# Designing a minibinder against PncA

The target is PncA, a putative bacterial protein of the isochorismatase family. Its binding site is built mostly from loops and nearby helical residues, and it mixes hydrophobic side chains, charged groups and exposed backbone. The binder is a helical miniprotein of 69 residues.

Target sequence: MKKALLVIDMLNDFINPKGNLYIGESGEKIIPFIKERITEFRKNDKVIYLCDAHADDDKEFKDWPPHAIKGSWGAQVVDEIAPQPEDTVVEKKTYDGFIKTELESILEKENVSEIYVVGVLTNICVLYTSAHAKMLGYPVTVYRKGCASITPEKHEWALKEMSESLKIEVL

Starting binder sequence: MVEYYEELAKVVEKSNTFEEYWNAYKALPEYYYNTEAAAKYIAKFYKKGEVEEAKEYARRIVRRMRLLQ

Folding the sequences together gives this model.
């Protein structure tokens, strides 16, 4: 039985000061914690990156500035925690890492029994992906020190929602 | 970050042709190029003659970015 660490949207467009949707210093500040968690999970467990990867005419761009366009620098994971060959990268086009992706089948094939989550934004992709995982029946843990949002208020609200309404463990 | 999109939207509001738009965008300080993906997306509206659609889009994006604060 394996654990999986989901690393959500730690992409240049969100985390790098030059990114199209830079979220502020809070996104940079979580990198050391995430790096340590990735290193630990690589020992005996699974590391899965969930990465926005949009076509340049994606429907989402009606509501969000264009970002994380597949093949661009903005769609790459930040250098400090770049994927290694043994890691898995799952491309997604919505907030939810499960919708129309291979994520669920990968978790089943790898015999994953527990899911751990880090990444951005706490109140969007982290929340909706974690909620989906919980509804599939996985034990889910979210590392608060490994998540960030645009404001502390949105970050804390999302952690509280996950803990109280979804019974997700928030560490 | 909102302020970068606000400045892009000001350029769009003042521009009625692709040439006006692109010249004004390129004249912004280099760090405003953080909005380059959006700027290129908006350029597509101007190239099709959809000037009002470009302006409506830019306004919508600014409203969306403000809600994230």

All structures and binding effects here are computed estimates that only experiments could confirm. Each round changes the current lead, meaning the best design so far, and is judged against it.

## The interface from target Pro17 to Pro66

Problem: In round 1, what follows from M1L+N34L, at the binder's N-terminus and in helix 3?

Solution: Predicted binding is greatly reduced, and the starting design remains the lead. Binder Met1 originally rests on target Asn20, while binder Asn34 hydrogen-bonds to the backbone of target Pro17 and lies against Lys18. The variant has no reliable bound pose. Leucine's side chain cannot make that hydrogen bond, a plausible cause, although either change could be responsible.

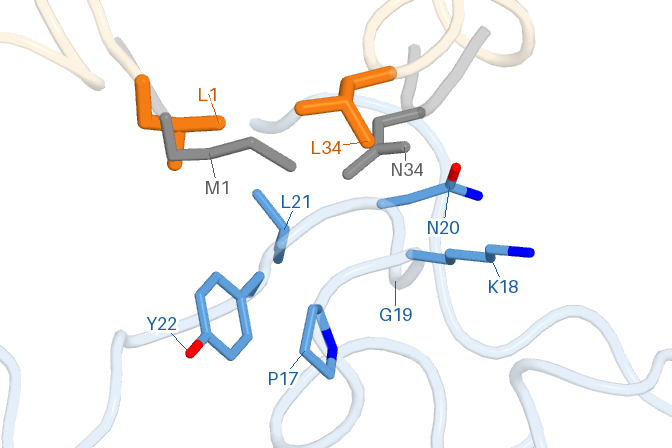
M1L+N34L beside target Pro17 to Tyr22, with old side chains in gray, new ones in orange and target residues in blue. In every panel, a dashed line is a polar contact in that particular model; the description keeps to bonds found in a majority of the models.

Problem: Round 2 combines Y5F in helix 1 with A38N in helix 3. How does the pair fare?

Solution: It leaves predicted binding essentially unchanged and is not kept. Binder Tyr5 hydrogen-bonds to the backbone of target Asn20 and packs against Pro65. Phenylalanine lacks the hydroxyl for that bond, but keeps Pro65 and reaches target Leu21. Binder Ala38 only grazes target Pro66, whereas asparagine meets both prolines. Gains and losses may be cancelling.

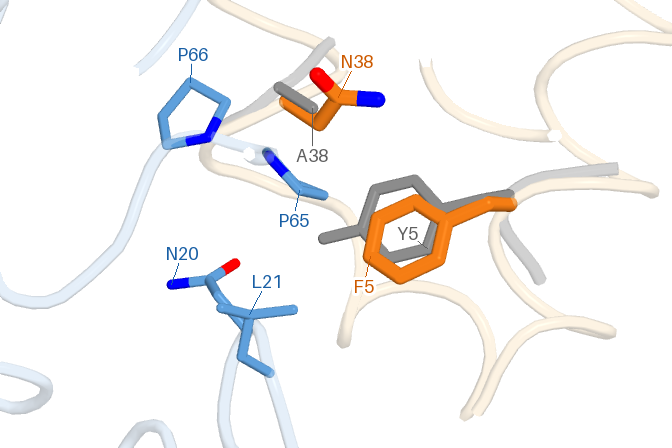
Y5F+A38N with target Asn20, Leu21, Pro65 and Pro66.

Problem: What happens in round 3, when A37M+R64W enlarges side chains in helices 3 and 4?

Solution: Predicted binding is about the same, so the lead stays. Binder Ala37 touches target Pro66 and makes a backbone hydrogen bond to Asn20. Methionine packs against both and extends to target Ile69, but without the bond. Binder Trp64 lies against target Asp63, as arginine did. Together, the larger side chains bring no evident advantage.

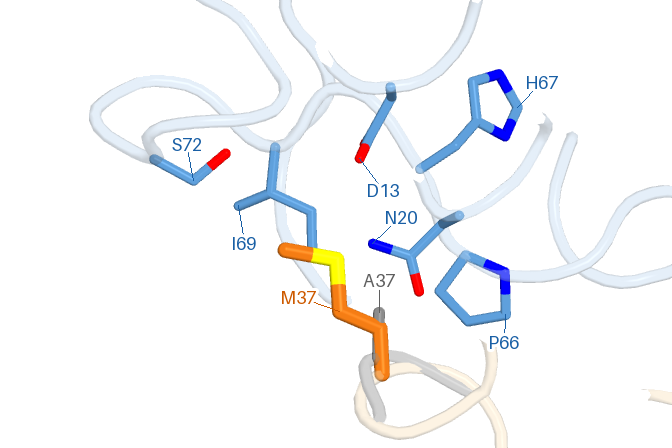
A37M near target Asn20, Pro66 and Ile69.

Problem: Round 4 widens an aromatic ring in helix 4 with Y57W. What is the effect?

Solution: There is no clear shift in predicted binding, and the change is dropped. Like binder Tyr57, tryptophan hydrogen-bonds to the backbone of target Phe61, and it adds packing on Pro65 and Pro66. The bond from binder Ala37 to target Asn20 disappears, perhaps offsetting that gain.

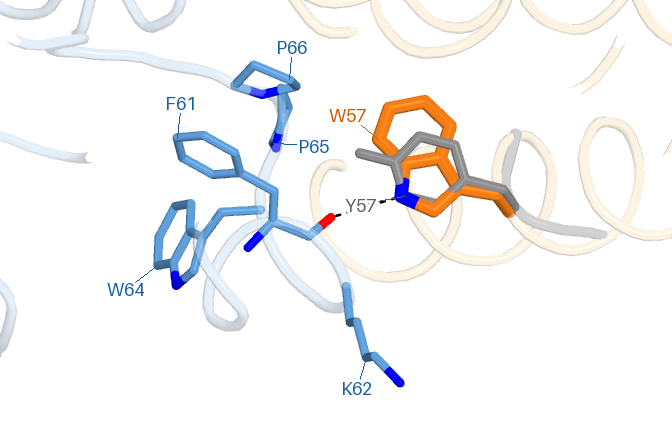
Y57W alongside target Phe61, Lys62, Trp64, Pro65 and Pro66.

Problem: In round 5, how does N34D affect the binder's helix 3?

Solution: Predicted binding is reduced, and the lead stands. Aspartate loses the hydrogen bond to target Pro17 and only brushes Lys18, despite their opposite charges. The binder's Ala37 bond is lost too. Asparagine's amide can donate a hydrogen bond to a backbone carbonyl, while a charged carboxylate cannot. Since the shapes are so similar, this donor is probably what matters.

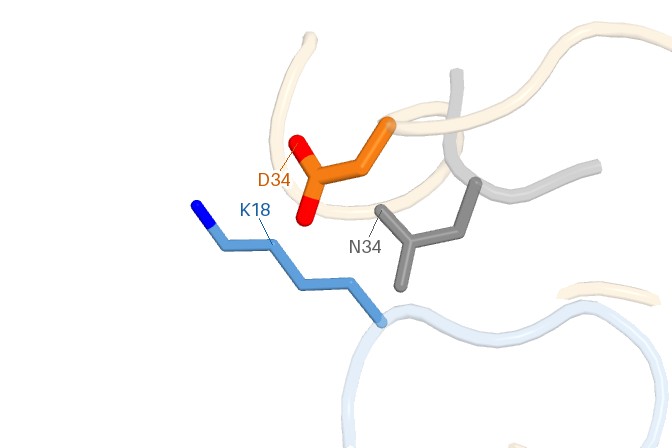
N34D near target Lys18, with the old binder laid onto the new pose.

## Binder helices 3 and 4

Problem: Round 6 pairs E36D in helix 3 with I61Y in helix 4. What results?

Solution: The pair sharply reduces predicted binding and is discarded. In the lead, binder Glu36 has only a glancing contact with target Asn20, and binder Ile61 sits on target Pro65. The variant cannot be placed with confidence. Tyrosine may fit poorly, or aspartate may weaken the helix, but this round cannot separate those possibilities.

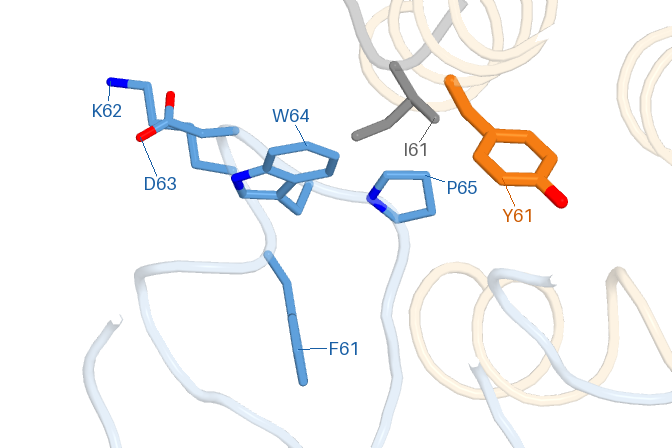
I61Y beside target Phe61 to Pro65.

Problem: What does round 7 give when N34D is joined by a C-terminal change, as N34D+Q69K?

Solution: Predicted binding is again reduced, so neither change stays. Binder Gln69 scarcely reaches target Thr151 in the lead, while binder Asn34 bonds to target Pro17. No dependable pose emerges for the variant. N34D is unfavorable alone and could account for the result, and the added lysine does not rescue it.

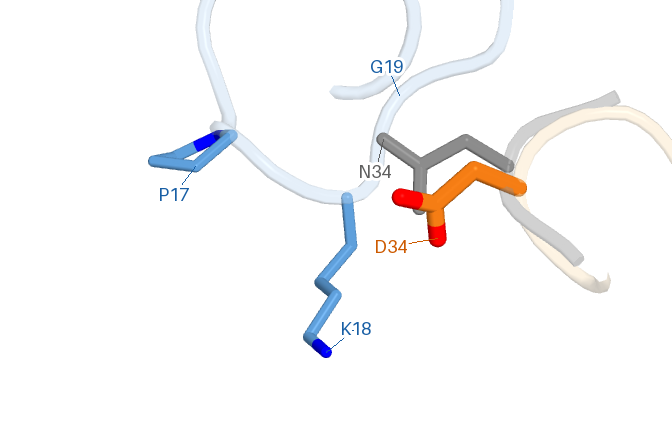
N34D next to target Pro17, Lys18 and Gly19.

Problem: Round 8 puts a ring into helix 4 with M65F. How does the design respond?

Solution: With phenylalanine, predicted binding is reduced, and methionine is retained. Both side chains pack against target Leu21 and Pro65, so the local contacts do not explain the difference. Elsewhere, the bond from binder Ala37 to target Asn20 is lost. A flexible chain may settle here more easily than a rigid ring.

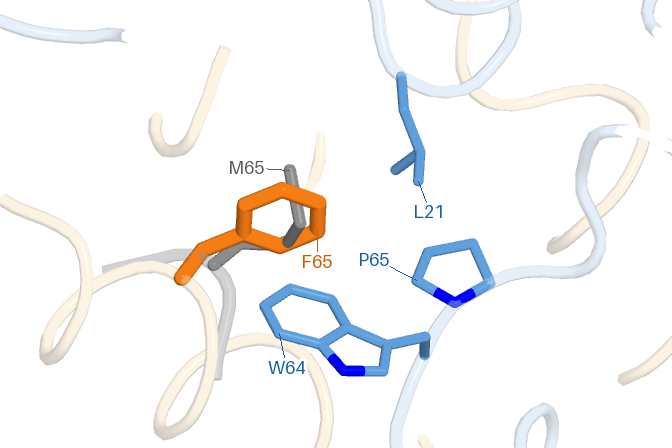
M65F among target Leu21, Trp64 and Pro65.

Problem: In round 9, what comes of replacing polar side chains with hydrophobic ones through N34F+R64L?

Solution: Predicted binding is reduced and the lead is kept. The variant has no trustworthy pose to compare with binder Asn34 on target Pro17 and Lys18, or binder Arg64 on target Asp63. Losing the amide at position 34 fits the earlier pattern, though R64L may contribute.

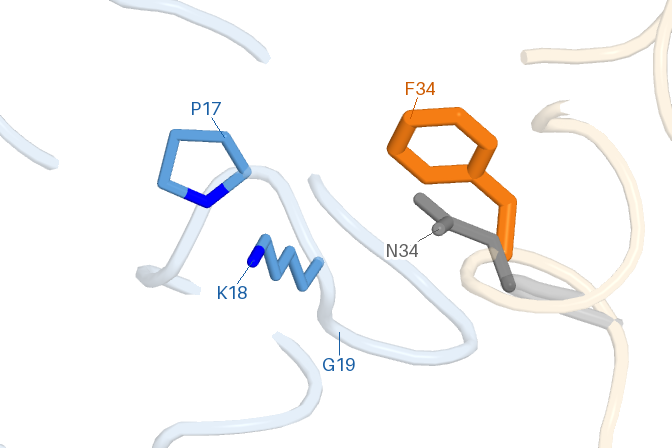
N34F by target Pro17, Lys18 and Gly19.

Problem: Round 10 makes K44H in helix 3. What does it do?

Solution: Predicted binding remains effectively unchanged, and the change is set aside. Binder Lys44 only skims target Asp56, and histidine makes no persistent contact. So marginal a pairing of charges apparently contributes little.

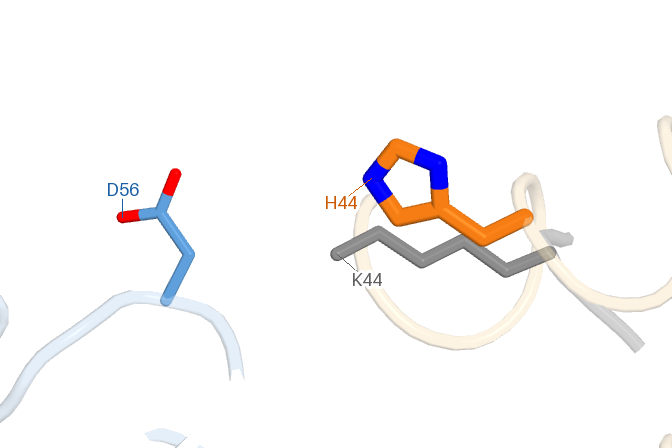
K44H near target Asp56.

Problem: What is the result of I61W, in helix 4, in round 11?

Solution: Predicted binding is improved, and this design becomes the current lead. Where isoleucine touched target Pro65, binder Trp61 spreads across target Asp63, Trp64, Pro65 and Pro66 and hydrogen-bonds to the backbone of Phe61 and Trp64. Binder Tyr57 trades its bond to target Phe61 for packing, and the binder's Ala37 bond is lost.

Tryptophan offers a broad face for proline rings to rest on, plus a ring NH for hydrogen bonding. That combination probably outweighs the losses. The tyrosine result in round 6, though clouded by E36D, cautions against assuming that any aromatic would serve.

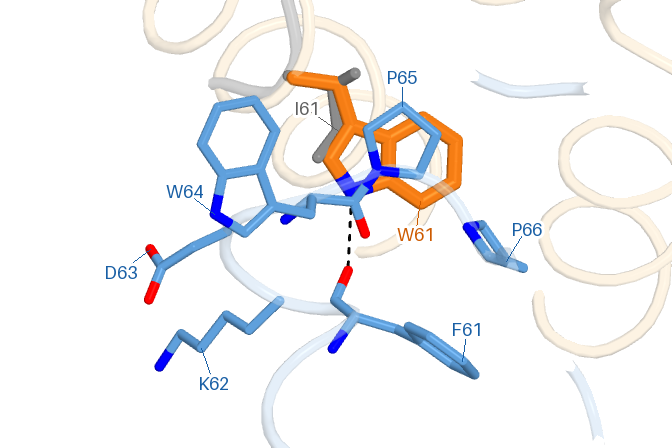
I61W with target Phe61 to Pro66.

## Helix 3 and the adjoining loop

Problem: Round 12 introduces A38K into the current lead. What follows?

Solution: A large reduction in predicted binding follows, so alanine stays. Binder Ala38 lightly touches target Pro65 and Pro66, and with lysine no convincing complex forms. A long, charged side chain may be hard to accommodate beside these nonpolar rings. The shorter, neutral asparagine was tolerated in round 2, albeit with Y5F and an earlier lead.

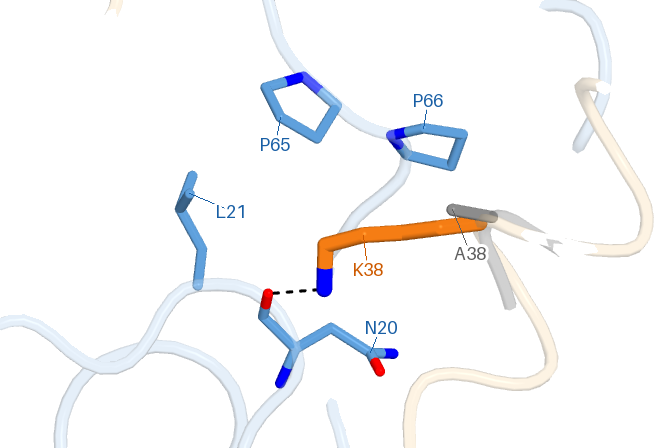
A38K near target Asn20, Leu21, Pro65 and Pro66.

Problem: How does shrinking a helix 3 side chain with Y33S play out in round 13?

Solution: Predicted binding is roughly unchanged, and the lead carries on. Binder Tyr33 leans on target Lys18, whereas serine just grazes Asn20. Packing against that flexible lysine seems dispensable.

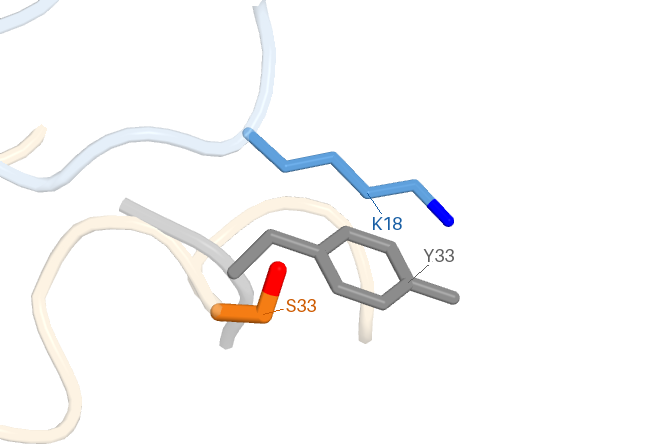
Y33S beside target Lys18.

Problem: Round 14 applies Y46F+E50K, in helix 3 and the following loop. How does it compare?

Solution: The pair improves predicted binding and is carried into the new lead. Neither position holds a steady target contact before or after, although binder Arg64 now packs against target Trp64. The contacts offer little explanation. An effect on the binder's fold or overall charge is possible, and neither change can be credited alone.

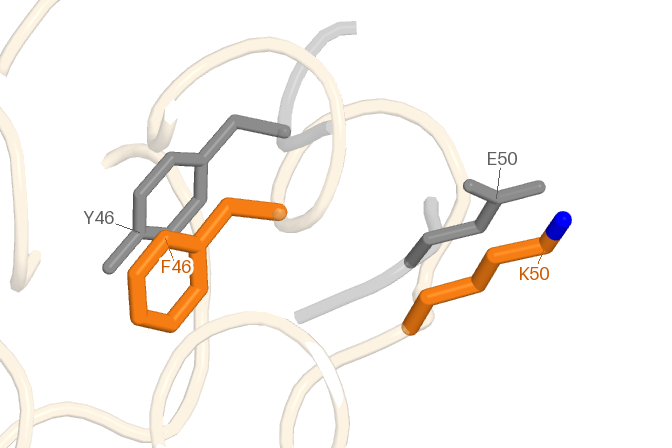
Y46F+E50K, with no target residue close enough to be drawn.

## Target Lys62 to Pro65

Problem: In round 15, what does R60F do in helix 4?

Solution: Predicted binding is strongly reduced, and arginine is retained. Binder Arg60 hydrogen-bonds to the backbone of target Lys62, forms a salt bridge with Asp63 and packs against both. Phenylalanine keeps only a faint touch on Lys62, and binder Trp61 and Arg64 lose their packing on target Asp63. Arginine's charge and hydrogen-bond donors appear to secure this stretch for its neighbors too.

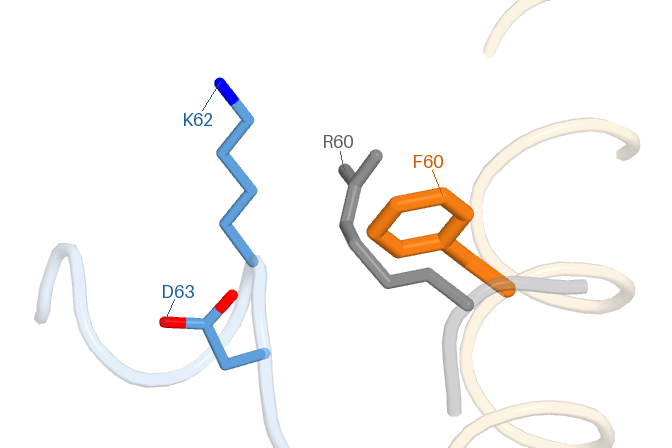
R60F with target Lys62 and Asp63.

Problem: Round 16 makes R64N, one turn further along the same helix. What is the outcome?

Solution: Here predicted binding is improved, giving a new lead. In the outgoing lead, binder Arg64 forms a salt bridge with target Asp63 and packs against it and Trp64. Asparagine keeps the Trp64 contact and hydrogen-bonds to the Asp63 backbone instead. With binder Arg60 already pairing with that charge, a short amide may be more useful than another flexible cation. The tryptophan and leucine tried earlier, each with another change, gave no gain.

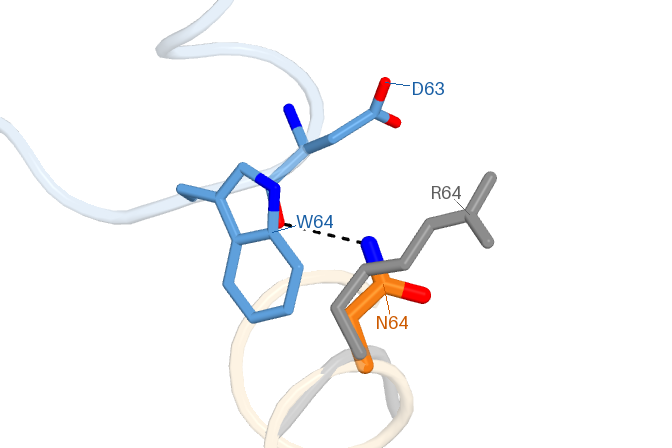
R64N with target Asp63 and Trp64.

Problem: What happens when round 17 makes Y5L in helix 1?

Solution: The change reduces predicted binding and is not adopted. Leucine still meets target Pro65 but loses tyrosine's hydrogen bond to the Asn20 backbone, and binder Trp61 loses contact with target Asp63. Binder Ala37 regains its bond to target Asn20, without making up the difference. Phenylalanine also lacked the hydroxyl yet was tolerated alongside A38N, so the ring itself may matter.

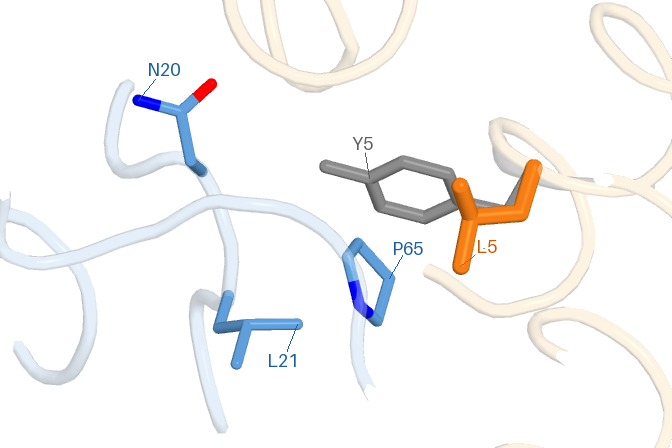
Y5L near target Asn20, Leu21 and Pro65.

## What this target wants from a binder

The best design is the lead from round 16, carrying Y46F+E50K+I61W+R64N. Its predicted binding is greatly improved over the start, and its interface is modelled with confidence.

Final binder sequence: MVEYYEELAKVVEKSNTFEEYWNAYKALPEYYYNTEAAAKYIAKFFKKGKVEEAKEYARRWVRNMRLLQ

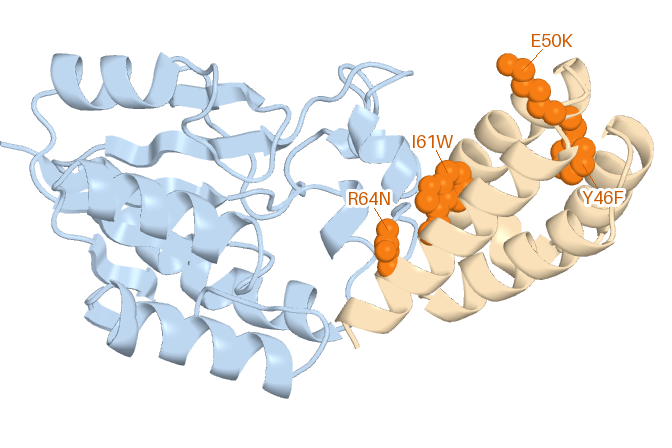
The whole final complex, with the target in pale blue, the binder in pale orange and the side chains that differ from the start as orange spheres.

The predictions favor a helix 4 that covers target Phe61 to Pro66 while hydrogen-bonding to its backbone. On the binder, that means tryptophan at 61 for broad packing, arginine at 60 for the salt bridge to target Asp63, a short amide at 64 and flexible methionine at 65. Binder Tyr41, on target Phe61 and Pro66, and binder Leu68, on target Trp64, Ile124 and Ile150, add packing, though neither was varied.

At the target's other main loop, the predictions favor binder Asn34, which finally bonds to the backbone of target Pro17 and Gly19, and an aromatic at binder position 5, where tyrosine links target Asn20 and Pro65. Binder positions 33, 44 and 57 tolerate the replacements tried, and Phe46 with Lys50 is favored as a pair, for reasons that remain unclear.

The predictions argue against replacing binder Asn34, and against lysine at 38, leucine at 5 and phenylalanine at 60 or 65. Added bulk alone brings no dependable gain, and the favored interface side chains tend to combine close packing with a hydrogen bond to the target's backbone.